# Mutating a minibinder against RNA polymerase subunit sigma-24

The target is RNA polymerase subunit sigma-24 from Flammeovirga.

Target sequence: MENLTDEELMMQFLELGNQKAFEVLYHKYFVSLSKYIGWMSGSMEQGKEIAQHTFVKLLHKSYVFNAKKSFKVWLYVIGKNQWLNEKRKLDRFSDHEPSVVQEEGKEDGSRTFQLQKMQMVLSTLSALHRETFVLKYLDNLSIQEIAETMQCSKGTVKSRLFYAMKNMRSKMKEFKTEYNGKF

Starting binder sequence: MSLEEALERRMLRRARESGEDLLRDYHDFKEERESSNGGSSSSSSSSSDIEEDISFIAYYLFIAIED

Here is the predicted structure of the unmutated complex.
């Protein structure tokens, strides 16, 4: 068993052509990156597409990697930028509003309904609050990693997390009131 | 106990643990922000209301993580 760090694995791929090292990183991060973009974009399908494109570009060595910095942060920045580029192209070609996840669950308490509810609540947050919350609690990045990914101070990260949770509390209360007799 | 019941009990335990983390973080970040603003801390929500709200968020968050 290799006890290599993510950074060492990436360097083995880049310098030695170690395909298995790349596969370890892919299996470790594909789903989490997909979900991060999925929660940010409102589409889990788009999240998978962007994550796929990101890893294809890494496979083709399209980016410069600094092994003294976090691979996880670097990967997430690349995936985010790929998504923002796609979002910008769509905005330029059409004057439509961003997609809103519709509640299509037929039964309260189903996983599909619960996931759609969470997506709706996140969509009510500002982009900065939503990204910070998603990175912290859905993708389990540390405060320091989030600060690096979003290029802000640790204090700003903590402030954004507080306001994200405060706003989510308010929105969840509205949903609880609407479902008072059903929940 | 059925397999479905065992899975549900495990999910509820994990959701409770996530709720404890969120609640701790919420209070820590709130206090840190209020200290940053150079002020005395003041809360208008009761702690049972905050705990209930955070538990509700934690449940849906845990579902999102496990999917």
């Amino acid at each position: 068993m290799e006890n290599l760090t993510d950074e060492e694995l990436m360097m083995q791929f880049l310098e030695l052509g170690n395909q298995k090292a790349f596969e370890v990183l892919y299996h470790k991060y594909f789903v989490s990156l997909s979900k991060y973009i999925g929660w940010m974009s409102g589409s889990m399908e788009q999240g998978k597409e962007i994550a796929q494109h990101t890893f294809v570009k890494l496979l083709h060595k399209s980016y410069v990697f600094n092994a003294k910095k976090s691979f996880k942060v670097w990967l997430y920045v690349i995936g985010k930028n790929q998504w923002l580029n796609e979002k910008r192209k769509l905005d330029r070609f059409s004057d439509h509003e961003p997609s809103v996840v519709q509640e299509e669950g037929k039964e309260d308490g189903s996983r599909t309904f619960q996931l759609q509810k969470m997506q709706m609540v996140l969509s009510t947050l500002s982009a900065l609050h939503r990204e910070t919350f998603v990175l912290k609690y859905l993708d389990n990045l540390s405060i320091q990693e989030i600060a690096e990914t979003m290029q802000c101070s640790k204090g700003t990260v903590k402030s954004r997390l507080f306001y994200a949770m405060k706003n989510m509390r308010s929105k969840m209360k509205e949903f609880k009131t609407e479902y008072n007799g059903k929940f | 106990m059925s397999l479905e019941e065992a899975l549900e009990r495990r999910m509820l335990r994990r959701a409770r643990e996530s709720g404890e983390d969120l609640l701790r973080d919420y209070h820590d970040f709130k206090e840190e922000r209020e200290s940053s603003n150079g002020g005395s801390s003041s809360s208008s929500s009761s702690s049972s209301d905050i705990e209930e709200d955070i538990s509700f968020i934690a449940y849906y968050l845990f579902i999102a993580i496990e999917d």

Every structure and binding outcome described here is a computational prediction, not a measurement.

## Round 1: p.Phe29Trp, p.Glu32Lys, p.Ile65Tyr, p.Asp67Asn

Q: What do two larger side chains, a charge reversal and a neutral last residue do for the binder?

A: They bring a large predicted loss. In the starting binder's first helix, Phe29 rests against target Lys158, Leu161, Phe162 and Met165, while Glu32 forms a salt bridge with target Lys158. A lysine at 32 could turn that attraction into repulsion, but the variant has no reliable placement on the target to show it.

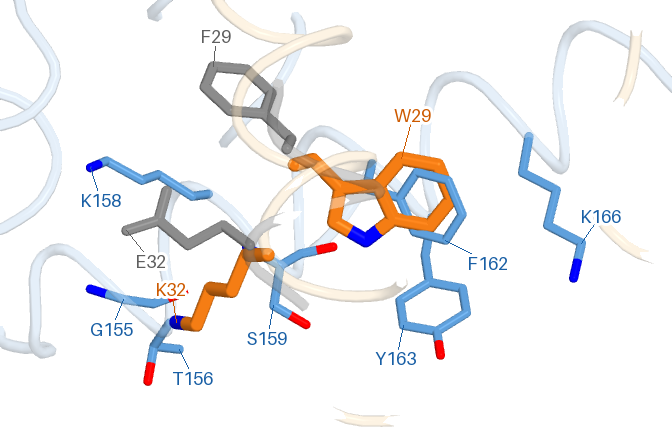
Mutations p.Phe29Trp and p.Glu32Lys are laid onto the starting pose near target Lys158 and Phe162, with old side chains gray, new ones orange and target residues blue. In every panel, a dashed line is a polar contact in that particular model; the discussion ignores those that don't recur across predictions.

## Round 2: p.Asp25Glu, p.Glu32Arg, p.Asp67Leu

Q: How does the starting design respond to a longer acid at 25, arginine at 32 and leucine at 67?

A: It ranks far worse, and its position becomes uncertain. Binder Asp25 originally hydrogen-bonds to target Tyr137, and binder Asp67 meets target Lys35 and Leu115. Once more, a positive residue replaces the acidic partner of target Lys158, a plausible cost that is not tested alone.

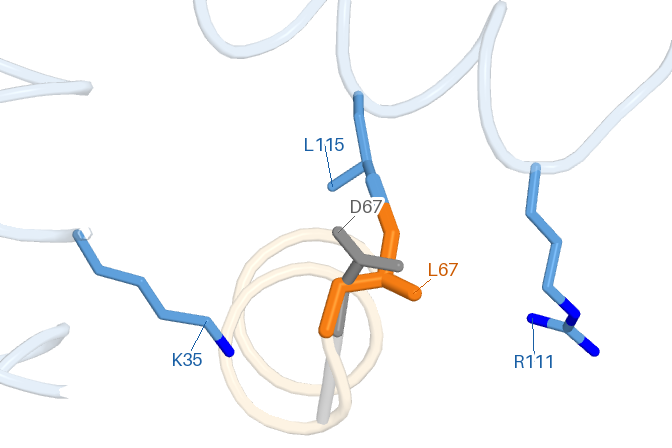
Mutation p.Asp67Leu is shown with target Lys35, Arg111 and Leu115.

## Round 3: p.Asp25Ile, p.Phe29Glu, p.Ile50Ala, p.Ala64Val

Q: What if an acid moves from 25 to 29 while two nonpolar residues change size?

A: The variant is far less likely to bind, by the model, and its contacts cannot be trusted. Isoleucine cannot make binder Asp25's side-chain hydrogen bond, and glutamate puts charge where Phe29 covers a largely hydrophobic patch. In the second helix, binder Ile50 and Ala64 originally touch target Arg169 and Trp39, respectively.

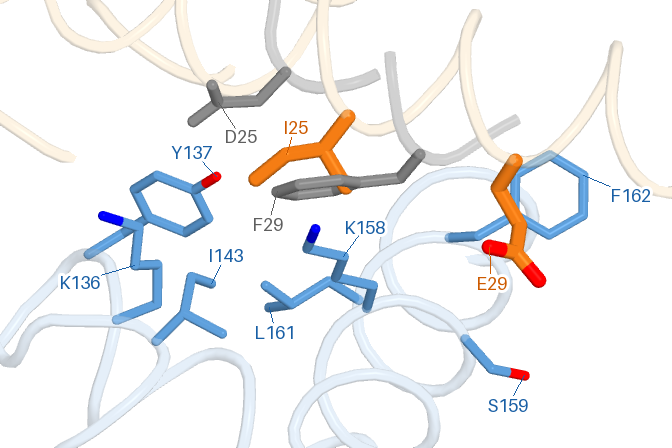
Mutations p.Phe29Glu and p.Asp25Ile appear with target Tyr137, Lys158, Leu161 and Phe162.

## Round 4: p.Asp25His, p.Ser45Asp, p.Tyr60Phe, p.Asp67Val

Q: What comes of removing binder Tyr60's hydroxyl, alongside histidine at 25 and two loop mutations?

A: The design comes out far behind in the prediction. Binder Tyr60 starts against target Gln114, Lys117, Met118 and Met172, while binder Ser45 only grazes target Arg169. Phenylalanine keeps the ring, and without a dependable new complex, the contacts do not identify a cause.

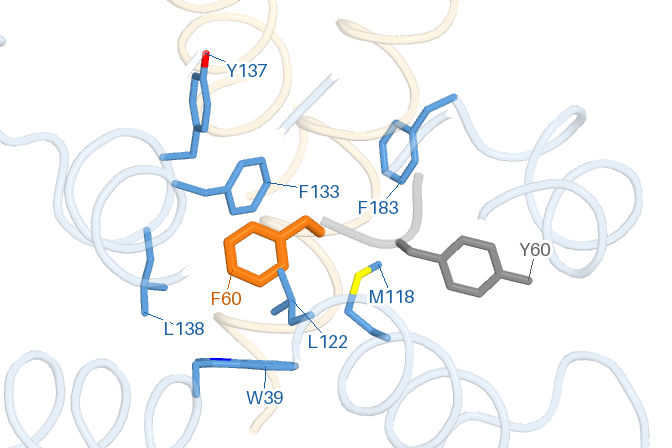
Mutation p.Tyr60Phe is drawn with target Trp39, Met118, Phe133 and Leu138.

## Round 5: p.Phe29Tyr, p.Glu52Val, p.Ile63Met

Q: How does a hydroxyl on binder Phe29 fare with valine and methionine in the second helix?

A: The combination ranks worse, with no clear binding arrangement. Valine cannot keep binder Glu52's salt bridge to target Lys176, and the new hydroxyl may be awkward to bury. Methionine also replaces the branched binder Ile63, which lies against target Gln114 and Leu115.

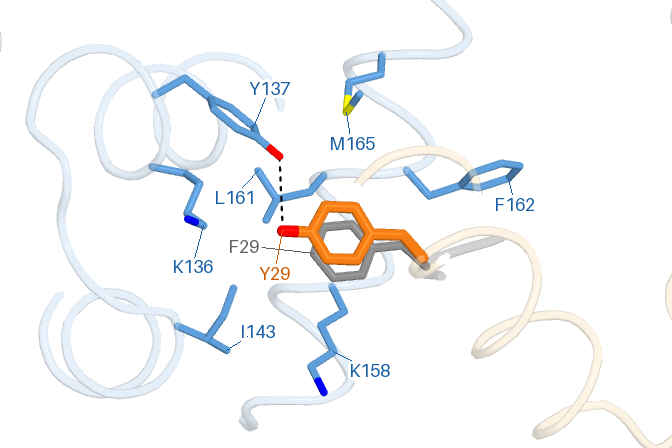
Mutation p.Phe29Tyr is shown among target Lys158, Leu161, Phe162 and Met165.

## Round 6: p.Phe29Val, p.Arg33Leu, p.Leu61Thr, p.Ile63Arg

Q: What happens when three interface side chains shrink and position 63 becomes arginine?

A: The predicted loss is large, and the binder cannot be placed reliably. Originally, binder Leu61 nestles among target Met118, Phe133, Tyr137 and Leu138, while binder Arg33 lies along target Phe162 and hydrogen-bonds to target Tyr163. Small, polar threonine probably fills the hydrophobic site at 61 poorly, though any of these mutations could contribute.

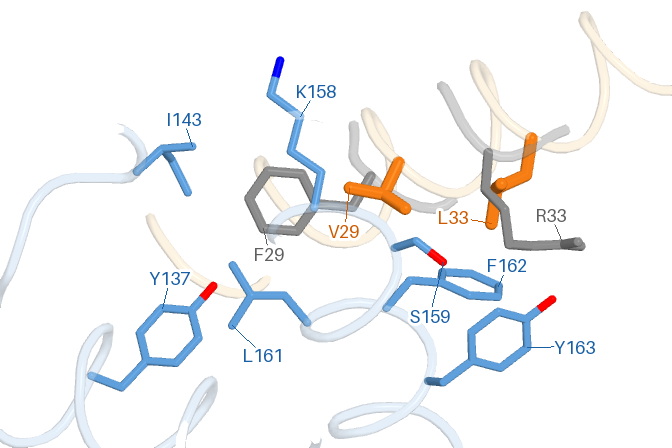
Mutations p.Phe29Val and p.Arg33Leu appear beside target Leu161, Phe162 and Tyr163.

## Round 7: p.Arg33Glu, p.Ile50Arg, p.Glu52Arg, p.Ala64Ser

Q: What does rearranging the binder's charges do, together with serine at 64?

A: Binding becomes far less likely, by the model. Binder Ile50 and Glu52 originally face target Arg169 and Lys176, so the new arginines would approach an already positive surface. Repulsion is a reasonable inference, although the variant's own contacts are unresolved.

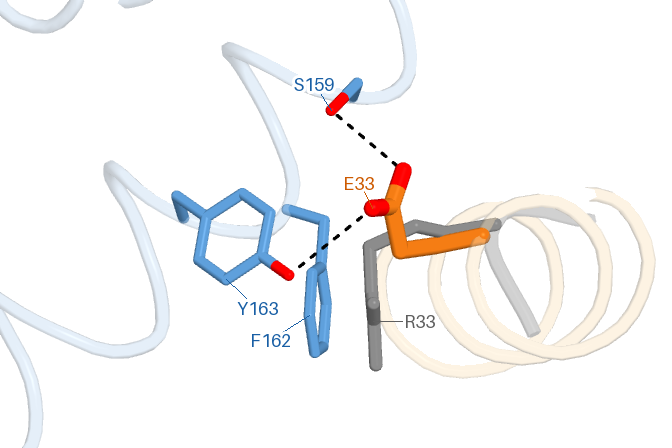
Mutation p.Arg33Glu is drawn with target Ser159, Phe162 and Tyr163.

## Round 8: p.Lys30Glu, p.Arg33Trp, p.Phe56Trp, p.Ala64Phe

Q: How do three bulky aromatics and an acid at 30 suit this target?

A: They come out behind in the prediction, with no settled binding mode. At the start, binder Lys30 touches target Phe162, and binder Phe56 fits against target Met172, Lys176 and Phe183. Bigger rings could crowd the latter site or the spot where small binder Ala64 meets target Trp39.

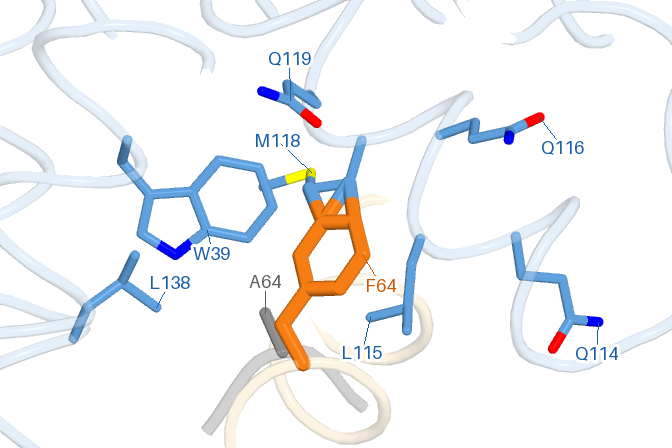
Mutation p.Ala64Phe is shown with target Trp39, Leu115 and Met118.

## Round 9: p.Phe29Thr, p.Lys30Arg, p.Ile65Leu, p.Glu66Gln

Q: What follows from threonine at 29 plus three milder substitutions?

A: A predicted loss follows, and the new interface is uncertain. Binder Ile65 and Glu66 hardly reach the target to begin with, and arginine preserves the charge at 30. That makes removal of binder Phe29's broad ring the natural suspect, though it is not isolated.

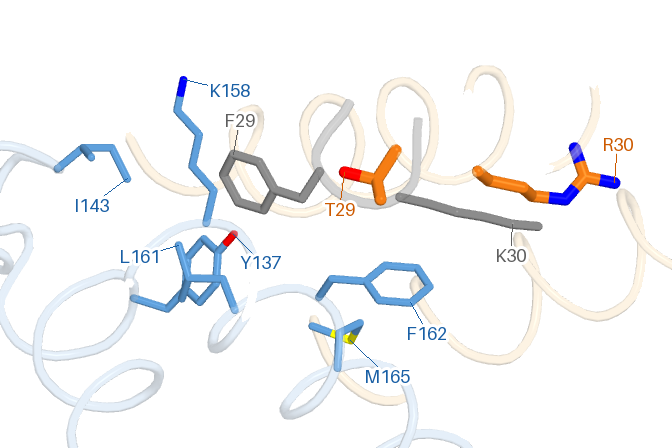
Mutations p.Phe29Thr and p.Lys30Arg appear near target Lys158, Phe162 and Met165.

## Round 10: p.Phe29Leu, p.Ile50Thr, p.Tyr60Lys, p.Ala64Val

Q: What if two binder rings give way to leucine and lysine, with threonine at 50 and valine at 64?

A: The variant ranks far worse and finds no convincing fit. Leucine remains hydrophobic but lacks Phe29's flat face. Lysine would bring charge to where binder Tyr60 meets target Met118 and Met172, which may be unfavorable.

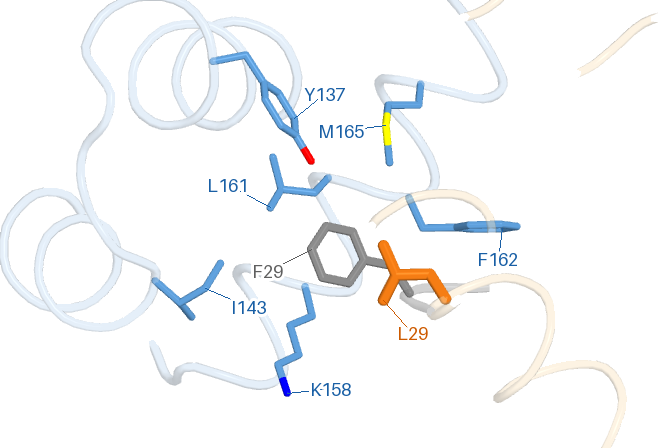
Mutation p.Phe29Leu is drawn with target Leu161, Phe162 and Met165.

## Round 11: p.Tyr26Val, p.Tyr60Gly, p.Glu66Trp, p.Asp67Ser

Q: How does the binder fare with two tyrosines cut back and a different tail?

A: It falls far behind in the prediction. Binder Tyr26 originally spans target Phe162, Met165, Lys166 and Arg169, hydrogen-bonding to the last. Valine has neither that reach nor a hydroxyl, and glycine at 60 may loosen the second helix. Both reasons are inferences, since the new complex is unreliable.

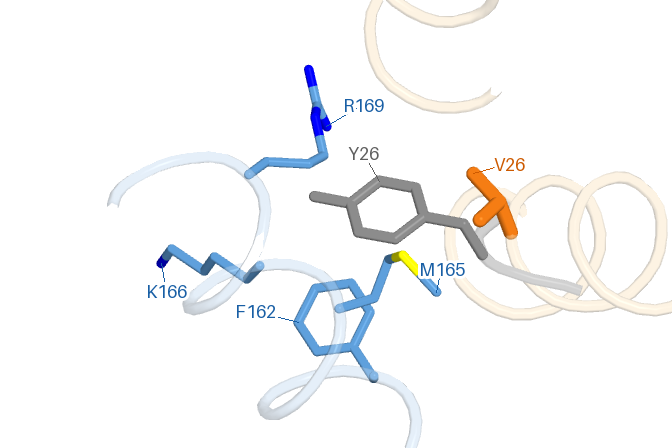
Mutation p.Tyr26Val is shown with target Phe162, Met165, Lys166 and Arg169.

## Round 12: p.Phe29Tyr, p.Lys30Ser, p.Ile57Gln, p.Glu66Gln

Q: What is the effect of four neutral side chains carrying polar groups?

A: The result is a large predicted loss, with the binder's placement in doubt. Binder Ile57 normally lies against target Met168, Arg169 and Met172. Glutamine might bury an amide there without suitable hydrogen-bond partners, although the accompanying mutations prevent a firm assignment.

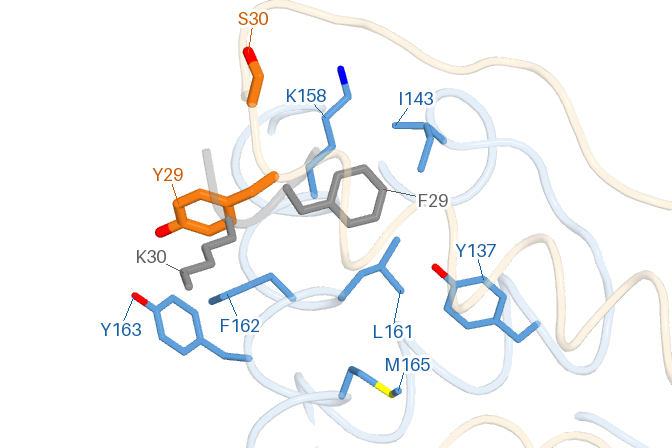
Mutations p.Phe29Tyr and p.Lys30Ser appear with target Lys158, Phe162 and Tyr163.

## Round 13: p.Arg33His, p.Glu52Asp, p.Asp53Thr, p.Ile57Leu

Q: What happens with one acid shortened, another removed, histidine at 33 and leucine at 57?

A: The variant ranks worse, so the starting binder remains the best design so far. Its Asp53 forms salt bridges with target Arg169 and Lys173, which threonine cannot do. A shorter acid at 52 might also struggle to reach target Lys176, but the new contacts are too uncertain to tell.

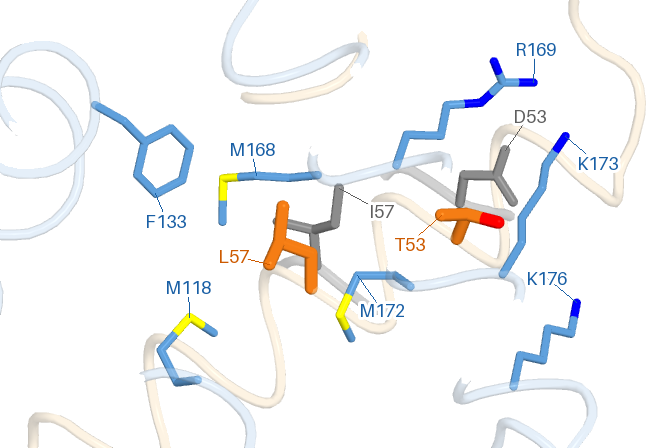
Mutations p.Ile57Leu and p.Asp53Thr are drawn with target Met168, Arg169, Met172 and Lys173.

## Round 14: p.Leu22Met, p.Tyr60Met, p.Ile63Arg, p.Glu66Leu

Q: How does a methionine in each helix fare, along with arginine at 63 and leucine at 66?

A: The predicted gain is large, and all four mutations carry forward into the new best design so far. Binder Met22 keeps leucine's contact with target Tyr137 and adds target Met165. Binder Met60 retains target Met172 but trades Gln114, Lys117 and Met118 for the target's Phe175 and Tyr179. Flexible, nonpolar methionine may adapt well to these aromatic and sulfur-containing neighbors.

Binder Arg63 keeps target Gln114 but leaves Leu115, and binder position 66 still only brushes target Arg111. Elsewhere, binder Ile54 gains target Met165 and binder Phe56 gains target Tyr179, while binder Tyr26, Phe29 and Glu32 lose some packing. No single mutation can take the credit.

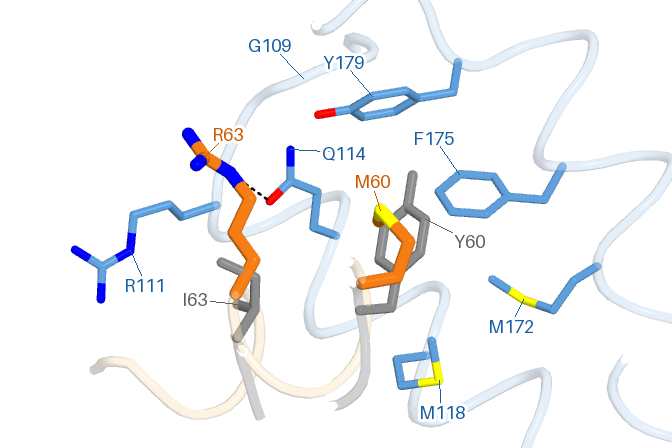
Mutations p.Tyr60Met and p.Ile63Arg are shown with target Gln114, Met172, Phe175 and Tyr179.

## Round 15: p.Asp25Glu, p.Phe29Ile, p.Phe56Leu, p.Arg63Met

Q: On this new background, what if two phenylalanines turn aliphatic, with glutamate at 25 and methionine at 63?

A: The design is far less likely to bind, by the model. Binder Leu56 keeps target Met172 and Tyr179 but loses target Phe175, Lys176 and Phe183, suggesting that it covers this patch less well. Binder Glu25 preserves the salt bridge to target Lys136 and the hydrogen bond to target Tyr137, but no longer lies against that ring. Binder Ile29 adds target Phe162 and binder Met63 keeps target Gln114, so those contacts do not explain the loss.

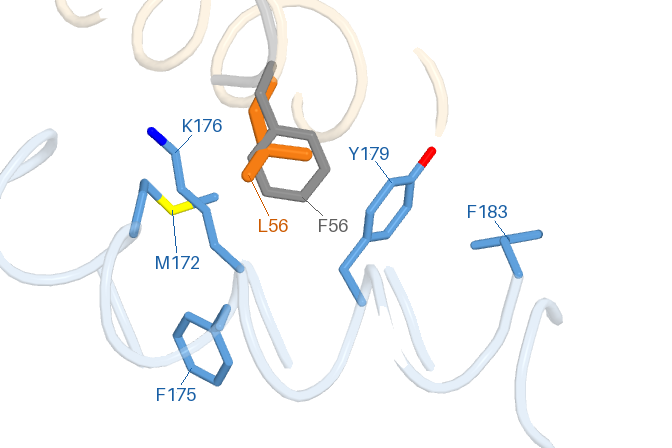
Mutation p.Phe56Leu appears among target Met172, Phe175, Lys176, Tyr179 and Phe183.

## Round 16: p.Phe56Lys, p.Tyr59Phe, p.Leu61Ile

Q: How does the second helix respond to an added charge, a removed hydroxyl and a shifted branch?

A: The variant comes out behind the round 14 design in the prediction. Binder Lys56 gives up the ring's packing and sits near target Lys176, where like charges probably repel. Binder Phe59 loses tyrosine's contact with target Phe183, whereas binder Ile61 retains target Met118, Phe133 and Leu138.

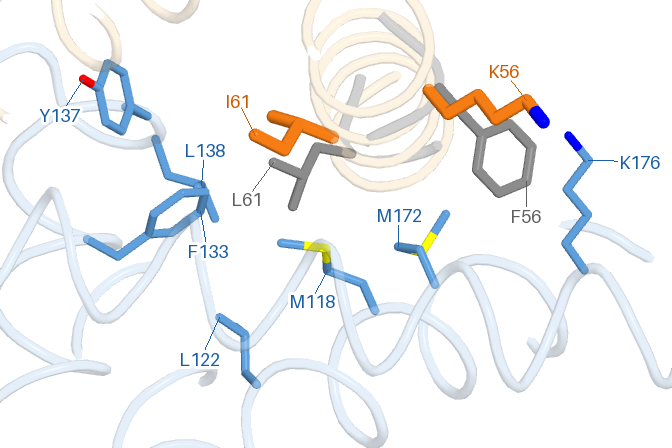
Mutations p.Leu61Ile and p.Phe56Lys are drawn with target Met118, Phe133, Leu138 and Lys176.

## Round 17: p.Ser18Leu, p.Asp53Glu, p.Asp67Pro

Q: What do leucine at 18, a longer acid at 53 and a terminal proline do?

A: They rank better than the best design so far and are kept. In the first helix, binder Leu18 rests on target Tyr137, which serine scarcely reaches. Binder Glu53 forms salt bridges with target Arg169 and Lys173, where Asp53 in the round 14 design pairs only with Arg169. Binder Met22 also gains target Phe133, and binder Tyr26 and Ile54 regain packing against target Arg169. Together, these additions may outweigh the salt bridge to target Arg111 that disappears with binder Pro67.

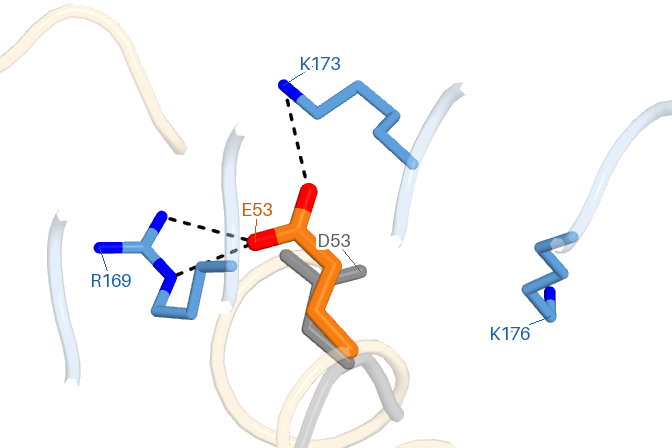
Mutation p.Asp53Glu is shown with target Arg169, Lys173 and Lys176.

## The final design

The round 17 design is the best overall and ranks far better than the start, with a confidently predicted interface. It carries p.Ser18Leu, p.Leu22Met, p.Asp53Glu, p.Tyr60Met, p.Ile63Arg, p.Glu66Leu and p.Asp67Pro.

Final binder sequence: MSLEEALERRMLRRARELGEDMLRDYHDFKEERESSNGGSSSSSSSSSDIEEEISFIAYMLFRAILP

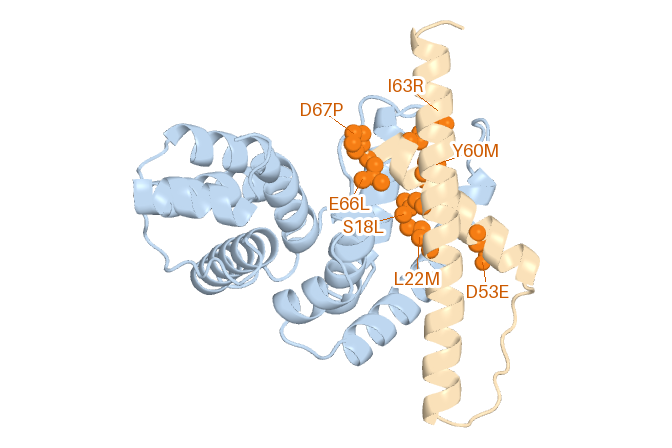
The whole final complex shows the target in pale blue and the binder in pale orange, with side chains that differ from the start as orange spheres.

## What this target wants from a binder

Because every round combines mutations, preferences at single positions are inferences. On the binder's first helix, the predictions favor nonpolar Leu18 and Met22 against target Tyr137, with Asp25 pairing with target Lys136 and Tyr137. They favor aromatic binder Tyr26 and Phe29 along the target helix from Lys158 to Arg169, flanked by binder Glu32 at target Lys158 and binder Arg33 at target Tyr163. Every variant that replaces Phe29 ranks worse.

On the second helix, they favor acids at binder positions 52 and 53, facing target Arg169, Lys173 and Lys176. Binder Phe56, Tyr59 and flexible Met60 cover the target patch around Phe175, Tyr179 and Phe183. Hydrophobic binder Ile57 meets target Met168 and Met172, while binder Leu61 fills the site at target Met118, Phe133 and Leu138. The tail's acids appear dispensable.

The predictions argue against positive charge at binder positions 32, 50, 52 and 56, against shrinking the rings at 26, 29 and 56, and against polar side chains at 57 and 61. Overall, they favor a well-filled hydrophobic interface bordered by acids that reach the target's lysines and arginines.